Researcher: The target is the SynChlorMet cassette protein ScmD from Methanomicrobiales: MTNQISIPTPGSQISLREEFDDWALLFNPDTGKAVGLTPTGVTIWKSLNEGKDLNGIIAQIQDEYENLPDDLTEDIKNFLDQIVRLGYAQVR

The starting nanobody, numbered sequentially, is: QLQLVESGGGLVQAGGSLRLSCTASGYPYAMGWFRQGPGKEREFVALIDWISGTTYYADSVKGRFTISRDNAKNTLYLQMNSLKSEDTAVYYCAATANALTPRGPPAYWGKGTRVTVSS

Predicted structure:
Amino acid sequence: MTNQISIPTPGSQISLREEFDDWALLFNPDTGKAVGLTPTGVTIWKSLNEGKDLNGIIAQIQDEYENLPDDLTEDIKNFLDQIVRLGYAQVR
Amino acid sequence: QLQLVESGGGLVQAGGSLRLSCTASGYPYAMGWFRQGPGKEREFVALIDWISGTTYYADSVKGRFTISRDNAKNTLYLQMNSLKSEDTAVYYCAATANALTPRGPPAYWGKGTRVTVSS
């Protein structure tokens, strides 16, 4: 079984603009595009910038939130895949 | 492609309750409810972060409506209590298939489910 999920590195050009209630935007100045992040998305993004691996990301979310879903790990992997697909992070 | 199917709309007396459901065909990062009343623009109702379950509500529905989710069924709910005639609208489920939130530009939308509150 091949695990294709690697922890991506945020693009150095990508800026985070926090909004109210812990929601935020990621902005790519090279494309002029932005995407919204949910509060958990902000936590994951900051954890990536701090160099955390998947277990570290999970631990940070568990520290910040209660009543987390059973499939948290798969949800995080789906989020990471999408920010790579959208050009906000890259896998080496 | 994320498909959303709402259900649970109907006719209800003022002061009554309804529960709306929305089943998603894929992973949503955020889901929410919007509504459009007769002759009005579509307005935000409630939003949930799919990963954490953190919620956010429009002021007009706080304390009366509750958004929730069931990850196993990939289903979003809106429990509407203490309904008023001004809650009459077509209610739309909305979601993102990426990191965008449904409060921004449209991501994916359901067909809507009609709620009519009679006085």

Modeller: All structures and binding effects here are computational predictions, not experimental measurements.

Researcher: Binder T101, in the CDR3 loop, rests against target W23. Does T101->D retain, exceed or fall short of the starting design's binding?

Modeller: It is predicted to exceed it, and becomes the reference. D101 keeps target W23 and adds a backbone-to-backbone hydrogen bond with G36. The pose also shifts, bringing binder Y27 and Y29 onto target P69 and away from N78 and Q82, so the gain may not be purely local.

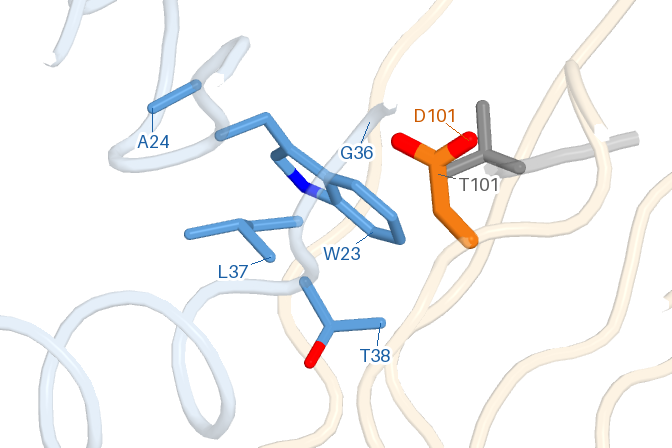
T101->D near target W23 and G36, with the old side chain gray, the new one orange and target residues blue. Each close-up shows one of several predicted models, with close polar atoms joined by dashes; some don't hold up in repeat predictions, and the text doesn't count them.

Researcher: Binder S52, in CDR2, only grazes target P39 and Y65. How does S52->F bind compared with the reference?

Modeller: Far more weakly, by prediction, and no reliable pose emerges. A phenyl ring probably needs more room than this spot offers.

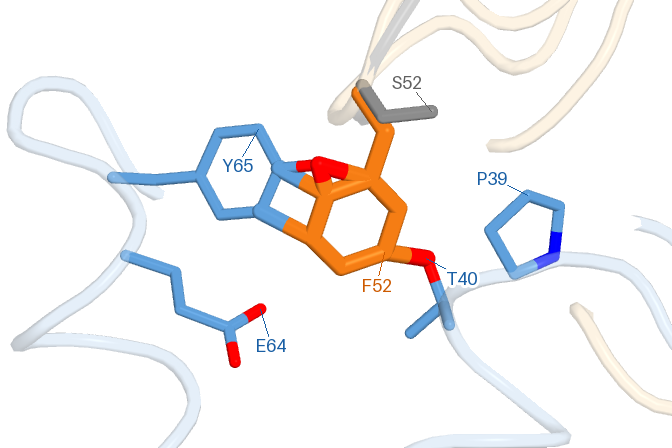
S52->F near target P39, T40 and Y65.

Researcher: Binder P106, in CDR3, lies against target Q82. Is the effect of P106->G on affinity positive, negative or null?

Modeller: Positive in the model, so it carries forward. Glycine hardly reaches target Q82, but binder P105 now meets target L86. Removing the rigid proline may let the loop settle against that helix.

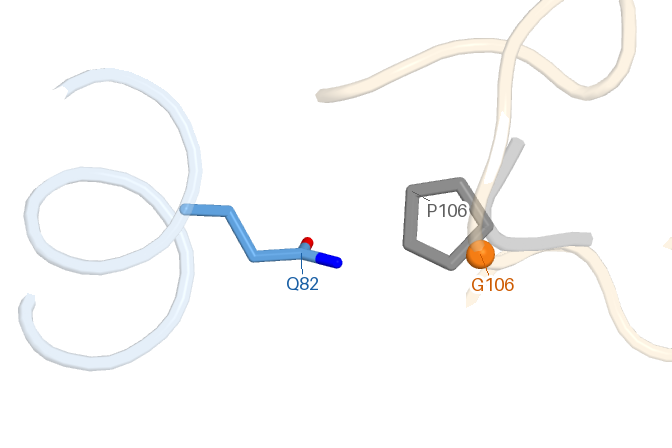
P106->G beside target Q82.

Researcher: Binder T54, in CDR2, touches target D21. Is T54->R better, worse or the same?

Modeller: About the same in predicted binding, so threonine stays. Arginine adds target P39 and a salt bridge with D22, while binder A30 loses target W23. The charge pair may barely repay the cost of shedding water.

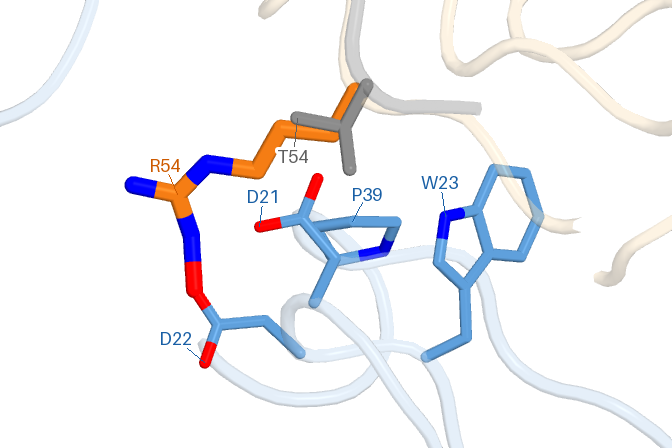
T54->R near target D21, D22 and P39.

Researcher: Binder D49, in CDR2, sits against target W23 and P39. Would you tag D49->F as better, worse or a tie?

Modeller: Far worse, as computed, with no trustworthy placement of the binder. A large ring probably cannot fit where the short, polar aspartate does.

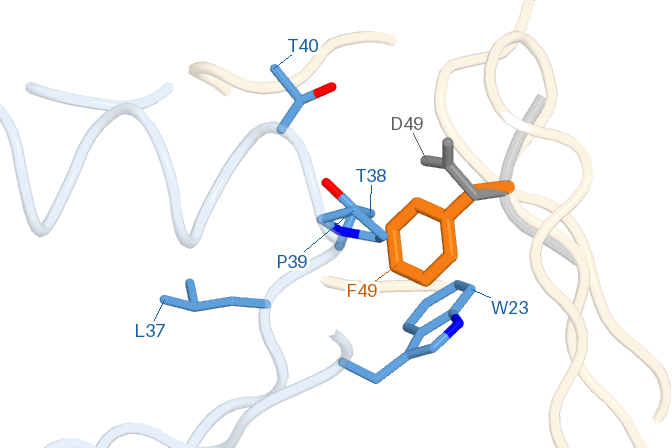
D49->F laid onto the reference pose, near target W23, P39 and T40.

Researcher: Binder D101 touches target W23 and pairs backbones with G36. Does D101->K retain, exceed or fall short of the reference's binding?

Modeller: It falls far short in the prediction and lacks a convincing pose. Lysine's length, its positive charge or both may disturb the close approach that backbone pairing requires.

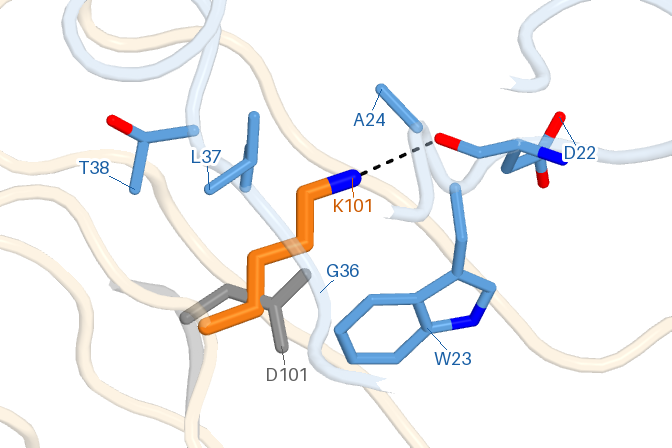
D101->K near target D22, W23 and G36.

Researcher: Binder Y27 touches target P69, binder Y56 contacts target E19, F20 and W23, and binder L100 meets target V35, F79 and Q82. How does a variant combining Y27->E, Y56->N and L100->I bind?

Modeller: More weakly than the reference, the model says. Binder E27 hydrogen-bonds to the backbone of target D70 but sits near its like charge. Binder N56 keeps only target W23, losing a hydrogen bond to E19, while binder I100 keeps leucine's partners. Repulsion and lost aromatic packing are plausible costs, but no mutation is isolated.

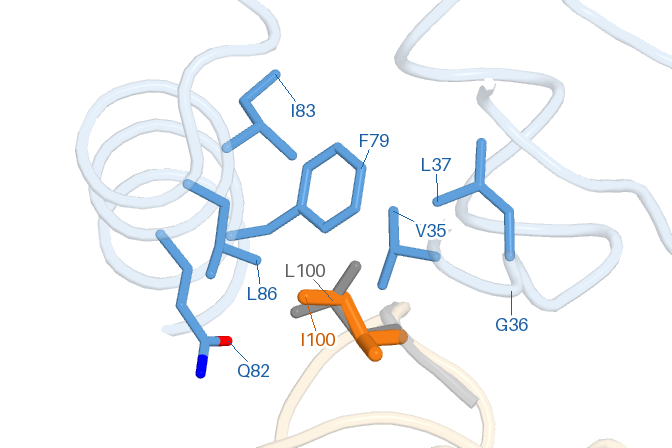
L100->I near target V35, F79 and Q82.

Researcher: Binder L47, at the base of CDR2, leans on target W23. Is the effect of L47->Y positive, negative or null?

Modeller: Strongly negative for predicted affinity. Tyrosine still meets target W23, but binder A30 loses that contact. Binder N98 also loses its hydrogen bond to target Q82, and binder R103 its salt bridge to target E19. The extra bulk may wedge the surfaces apart.

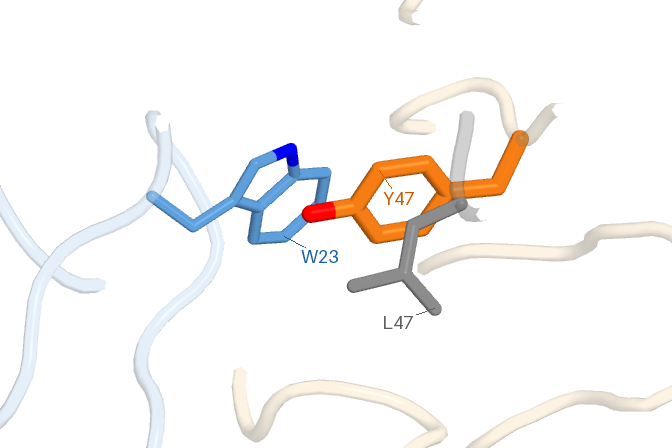
L47->Y beside target W23.

Researcher: Binder A99, in CDR3, hydrogen-bonds through its backbone to target T38 and touches T40 and F79. Is A99->F better, worse or the same?

Modeller: Better, by prediction, making it the new reference. F99 keeps those contacts and reaches target G41, I44 and I76, apparently filling a hydrophobic pocket between helices that alanine leaves empty. Binder D49 also gains hydrogen bonds to target T40, although binder Y56 loses target E19.

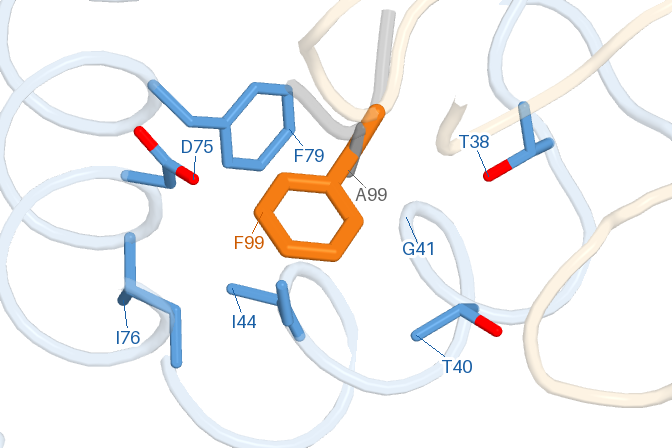
A99->F among target G41, I44, I76 and F79.

Researcher: Binder T54 now touches target D21 and P39. With this reference, is T54->R better, worse or a tie?

Modeller: A predicted tie, and it is not kept. The salt bridge to target D22 forms again, and the backbone of binder T55 hydrogen-bonds to target W23. Additional contacts need not mean a better design.

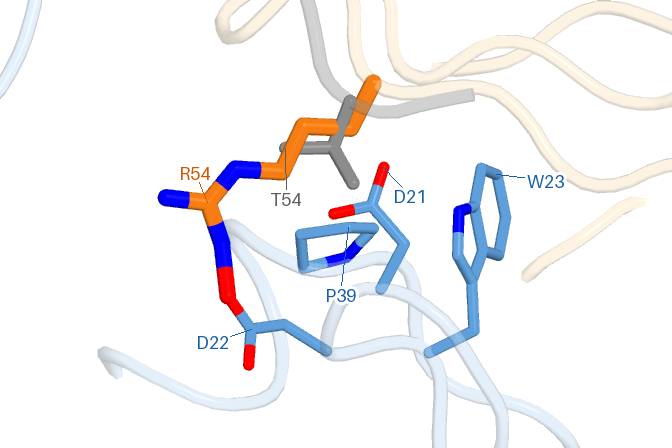
T54->R beside target D21, D22, W23 and P39.

Researcher: Binder D101 lies against target W23 and G36. Does D101->S retain, exceed or fall short of the reference's binding?

Modeller: It is expected to retain it, and aspartate stays. Serine preserves both contacts and the backbone bond to target G36, so negative charge seems unnecessary. Given threonine and lysine, the preference appears to be for a short side chain without a branch next to the backbone.

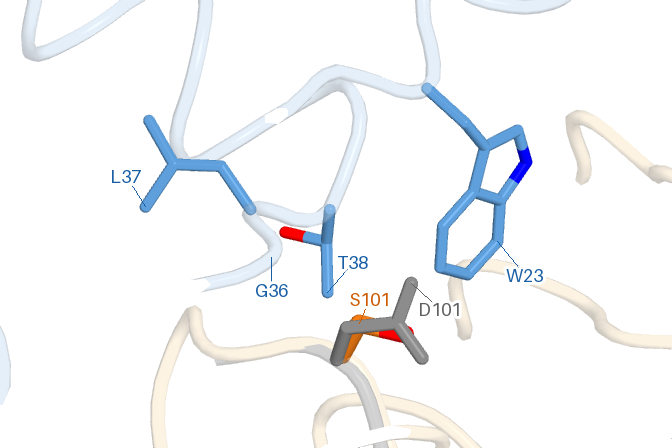
D101->S near target W23 and G36.

Researcher: Binder I48 brushes target W23, binder S52 touches target Y65, and binder T54 meets target D21 and P39. How does the variant with I48->L, S52->H and T54->F bind?

Modeller: Much more weakly than the reference, as modelled. Binder H52 hydrogen-bonds to target Y65, but binder L48 and F54 make little or no contact, and binder D49 loses its hold on target T38 and T40. Crowding at position 52 would fit the S52->F result, though any of these mutations could contribute.

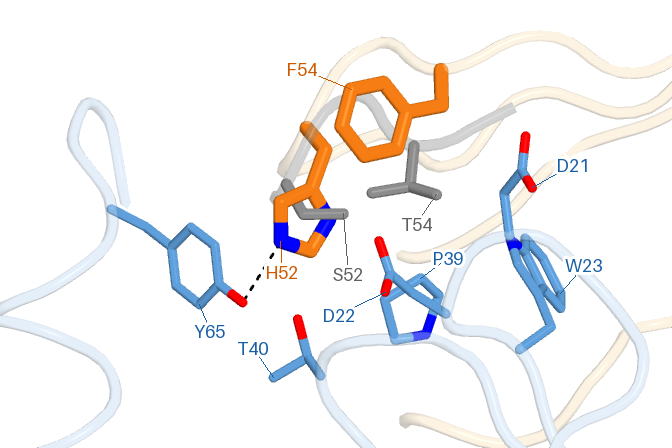
S52->H and T54->F near target D22, P39 and Y65.

Researcher: Binder T55 only skims target D21 and W23. Is the effect of T55->F positive, negative or null?

Modeller: Essentially null for computed affinity, so threonine remains. The ring is just as marginal, probably because this side chain points away from the interface.

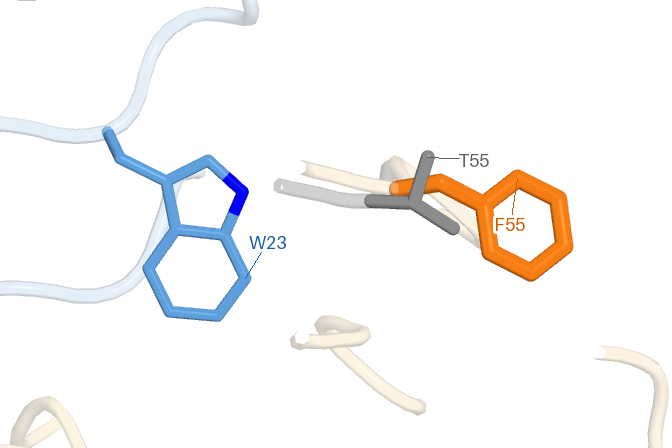
T55->F near target W23.

Researcher: Binder Y27, in CDR1, rests on target P69. Is Y27->F better, worse or the same?

Modeller: The same, near enough, in the prediction, and tyrosine stays. Phenylalanine also covers target P69, suggesting that the hydroxyl adds little.

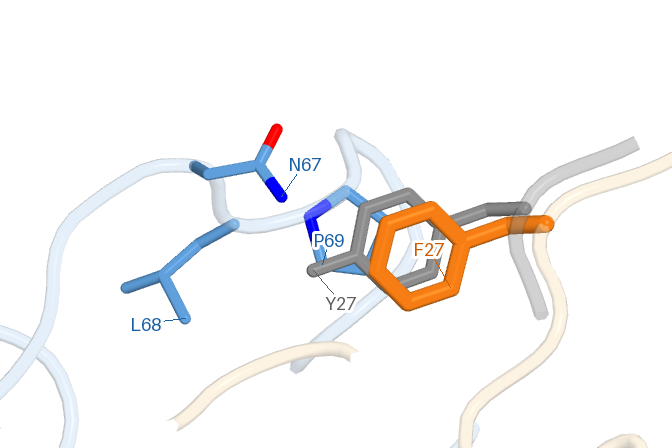
Y27->F beside target N67, L68 and P69.

Researcher: Binder T54 contacts target D21 and P39. How would you tag T54->S: better, worse or tie?

Modeller: A computed tie, leaving the reference unchanged. Serine keeps target P39 and gives up D21, so that contact seems dispensable.

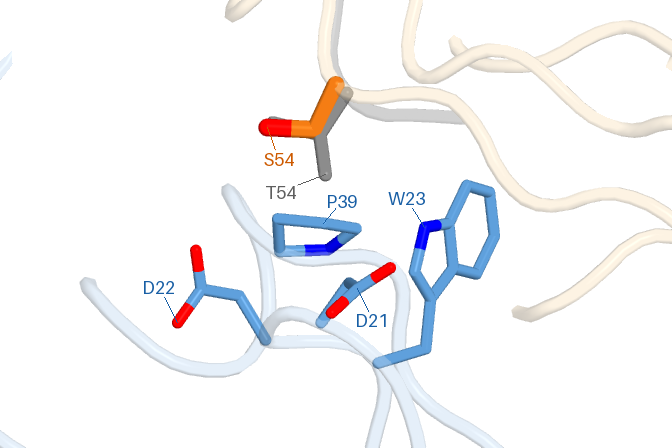
T54->S near target D21 and P39.

Researcher: Binder L47 and D49 both touch target W23, and binder D49 and N98 hydrogen-bond to target T40 and Q82 respectively. Together, do L47->D, D49->I and N98->S retain, exceed or fall short of the reference's binding?

Modeller: They are predicted to fall far short, with no dependable pose to inspect. Placing a charge against the tryptophan and removing the polar partner of target T40 could both hurt, but the effects cannot be separated.

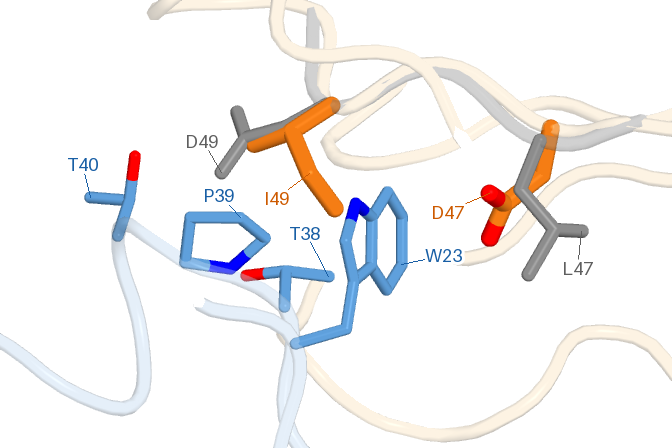
D49->I and L47->D laid onto the reference pose, near target W23, T38 and T40.

Researcher: Binder T54 touches target D21 and P39, binder L100 meets target V35, F79 and Q82, and binder G106 has no consistent partner. How does the variant with T54->R, L100->F and G106->F bind?

Modeller: More tightly, by prediction, and it becomes the reference. Binder F100 adds target L37, I83 and L86, binder F106 also meets L86, and binder R54 forms salt bridges with target D21 and D22. Binder N98 loses its hydrogen bond to target Q82. Since T54->R alone is neutral, wider hydrophobic coverage is the likelier cause, though neither ring can be credited individually.

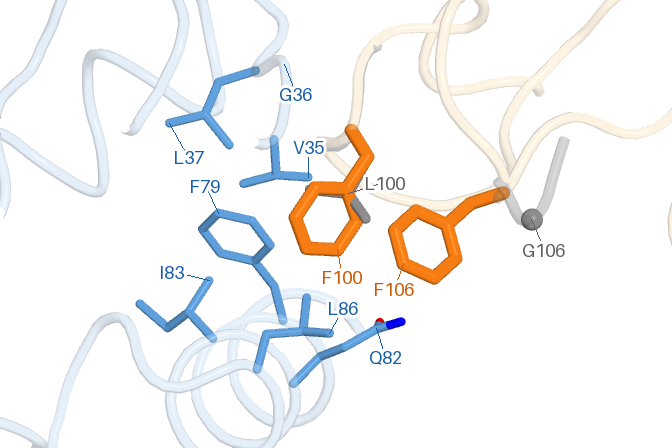
L100->F and G106->F near target L37, F79, I83 and L86.

Researcher: Binder R54 pairs with target D21 and D22 and touches P39. Is the effect of R54->N positive, negative or null?

Modeller: About null in the model, so arginine stays. Asparagine hydrogen-bonds to target D22 and keeps P39, again suggesting that the salt bridges contribute little.

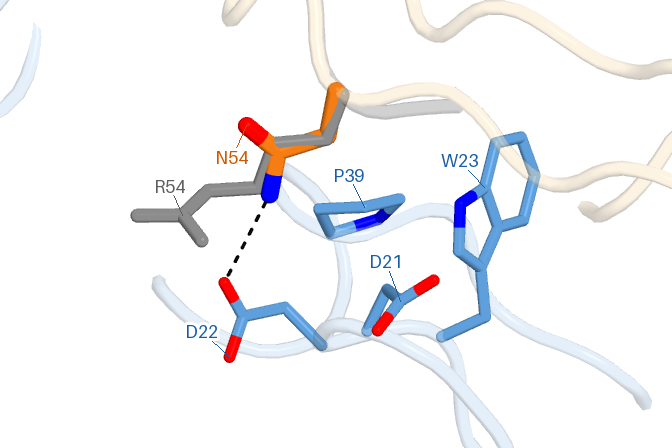
R54->N near target D21, D22 and P39.

Researcher: Binder F99 nestles among target T40, G41, I44, D75, I76 and F79. Is F99->E better, worse or the same?

Modeller: Far worse in predicted binding, and no credible complex forms. Glutamate would probably bury a charge in a largely nonpolar pocket, close to the like charge of target D75.

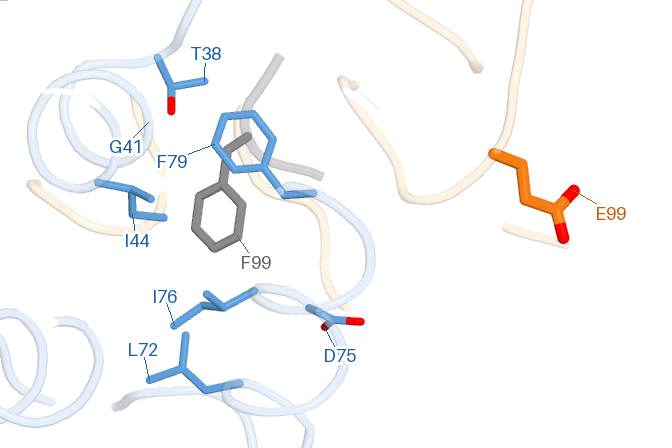
F99->E laid onto the reference pose, among target I44, D75, I76 and F79.

Researcher: Which design is best overall?

Modeller: The one carrying T54->R, A99->F, L100->F, T101->D and P106->F relative to the start, which it far surpasses in predicted binding: QLQLVESGGGLVQAGGSLRLSCTASGYPYAMGWFRQGPGKEREFVALIDWISGRTYYADSVKGRFTISRDNAKNTLYLQMNSLKSEDTAVYYCAATANFFDPRGPFAYWGKGTRVTVSS

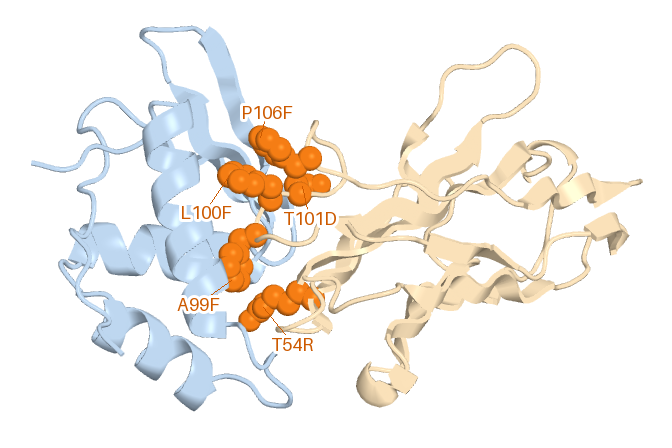
The whole final complex, with the target pale blue, the binder pale orange and side chains that differ from the start as orange spheres.

Researcher: What does this target want from a binder?

Modeller: The predictions favor a CDR3 that combines hydrophobic packing with backbone hydrogen bonds. Binder F99 fills the pocket by target I44, I76 and F79, while binder F100 and F106, supported only as part of a combination, cover the patch around target L86. The backbones of binder 99 and 101 pair with target T38 and G36, and aspartate or serine suits 101.

Around CDR2, they favor modest side chains: binder L47 against target W23, binder D49 bonding to target T40, and binder S52 beside target Y65. Binder position 27 accepts tyrosine or phenylalanine, and 54 accepts threonine, serine, asparagine or arginine.

They disfavor bulky rings at binder 47, 49 and 52, glutamate at 99 and lysine at 101, and give little reward for extra salt bridges to the target loop at D21 and D22.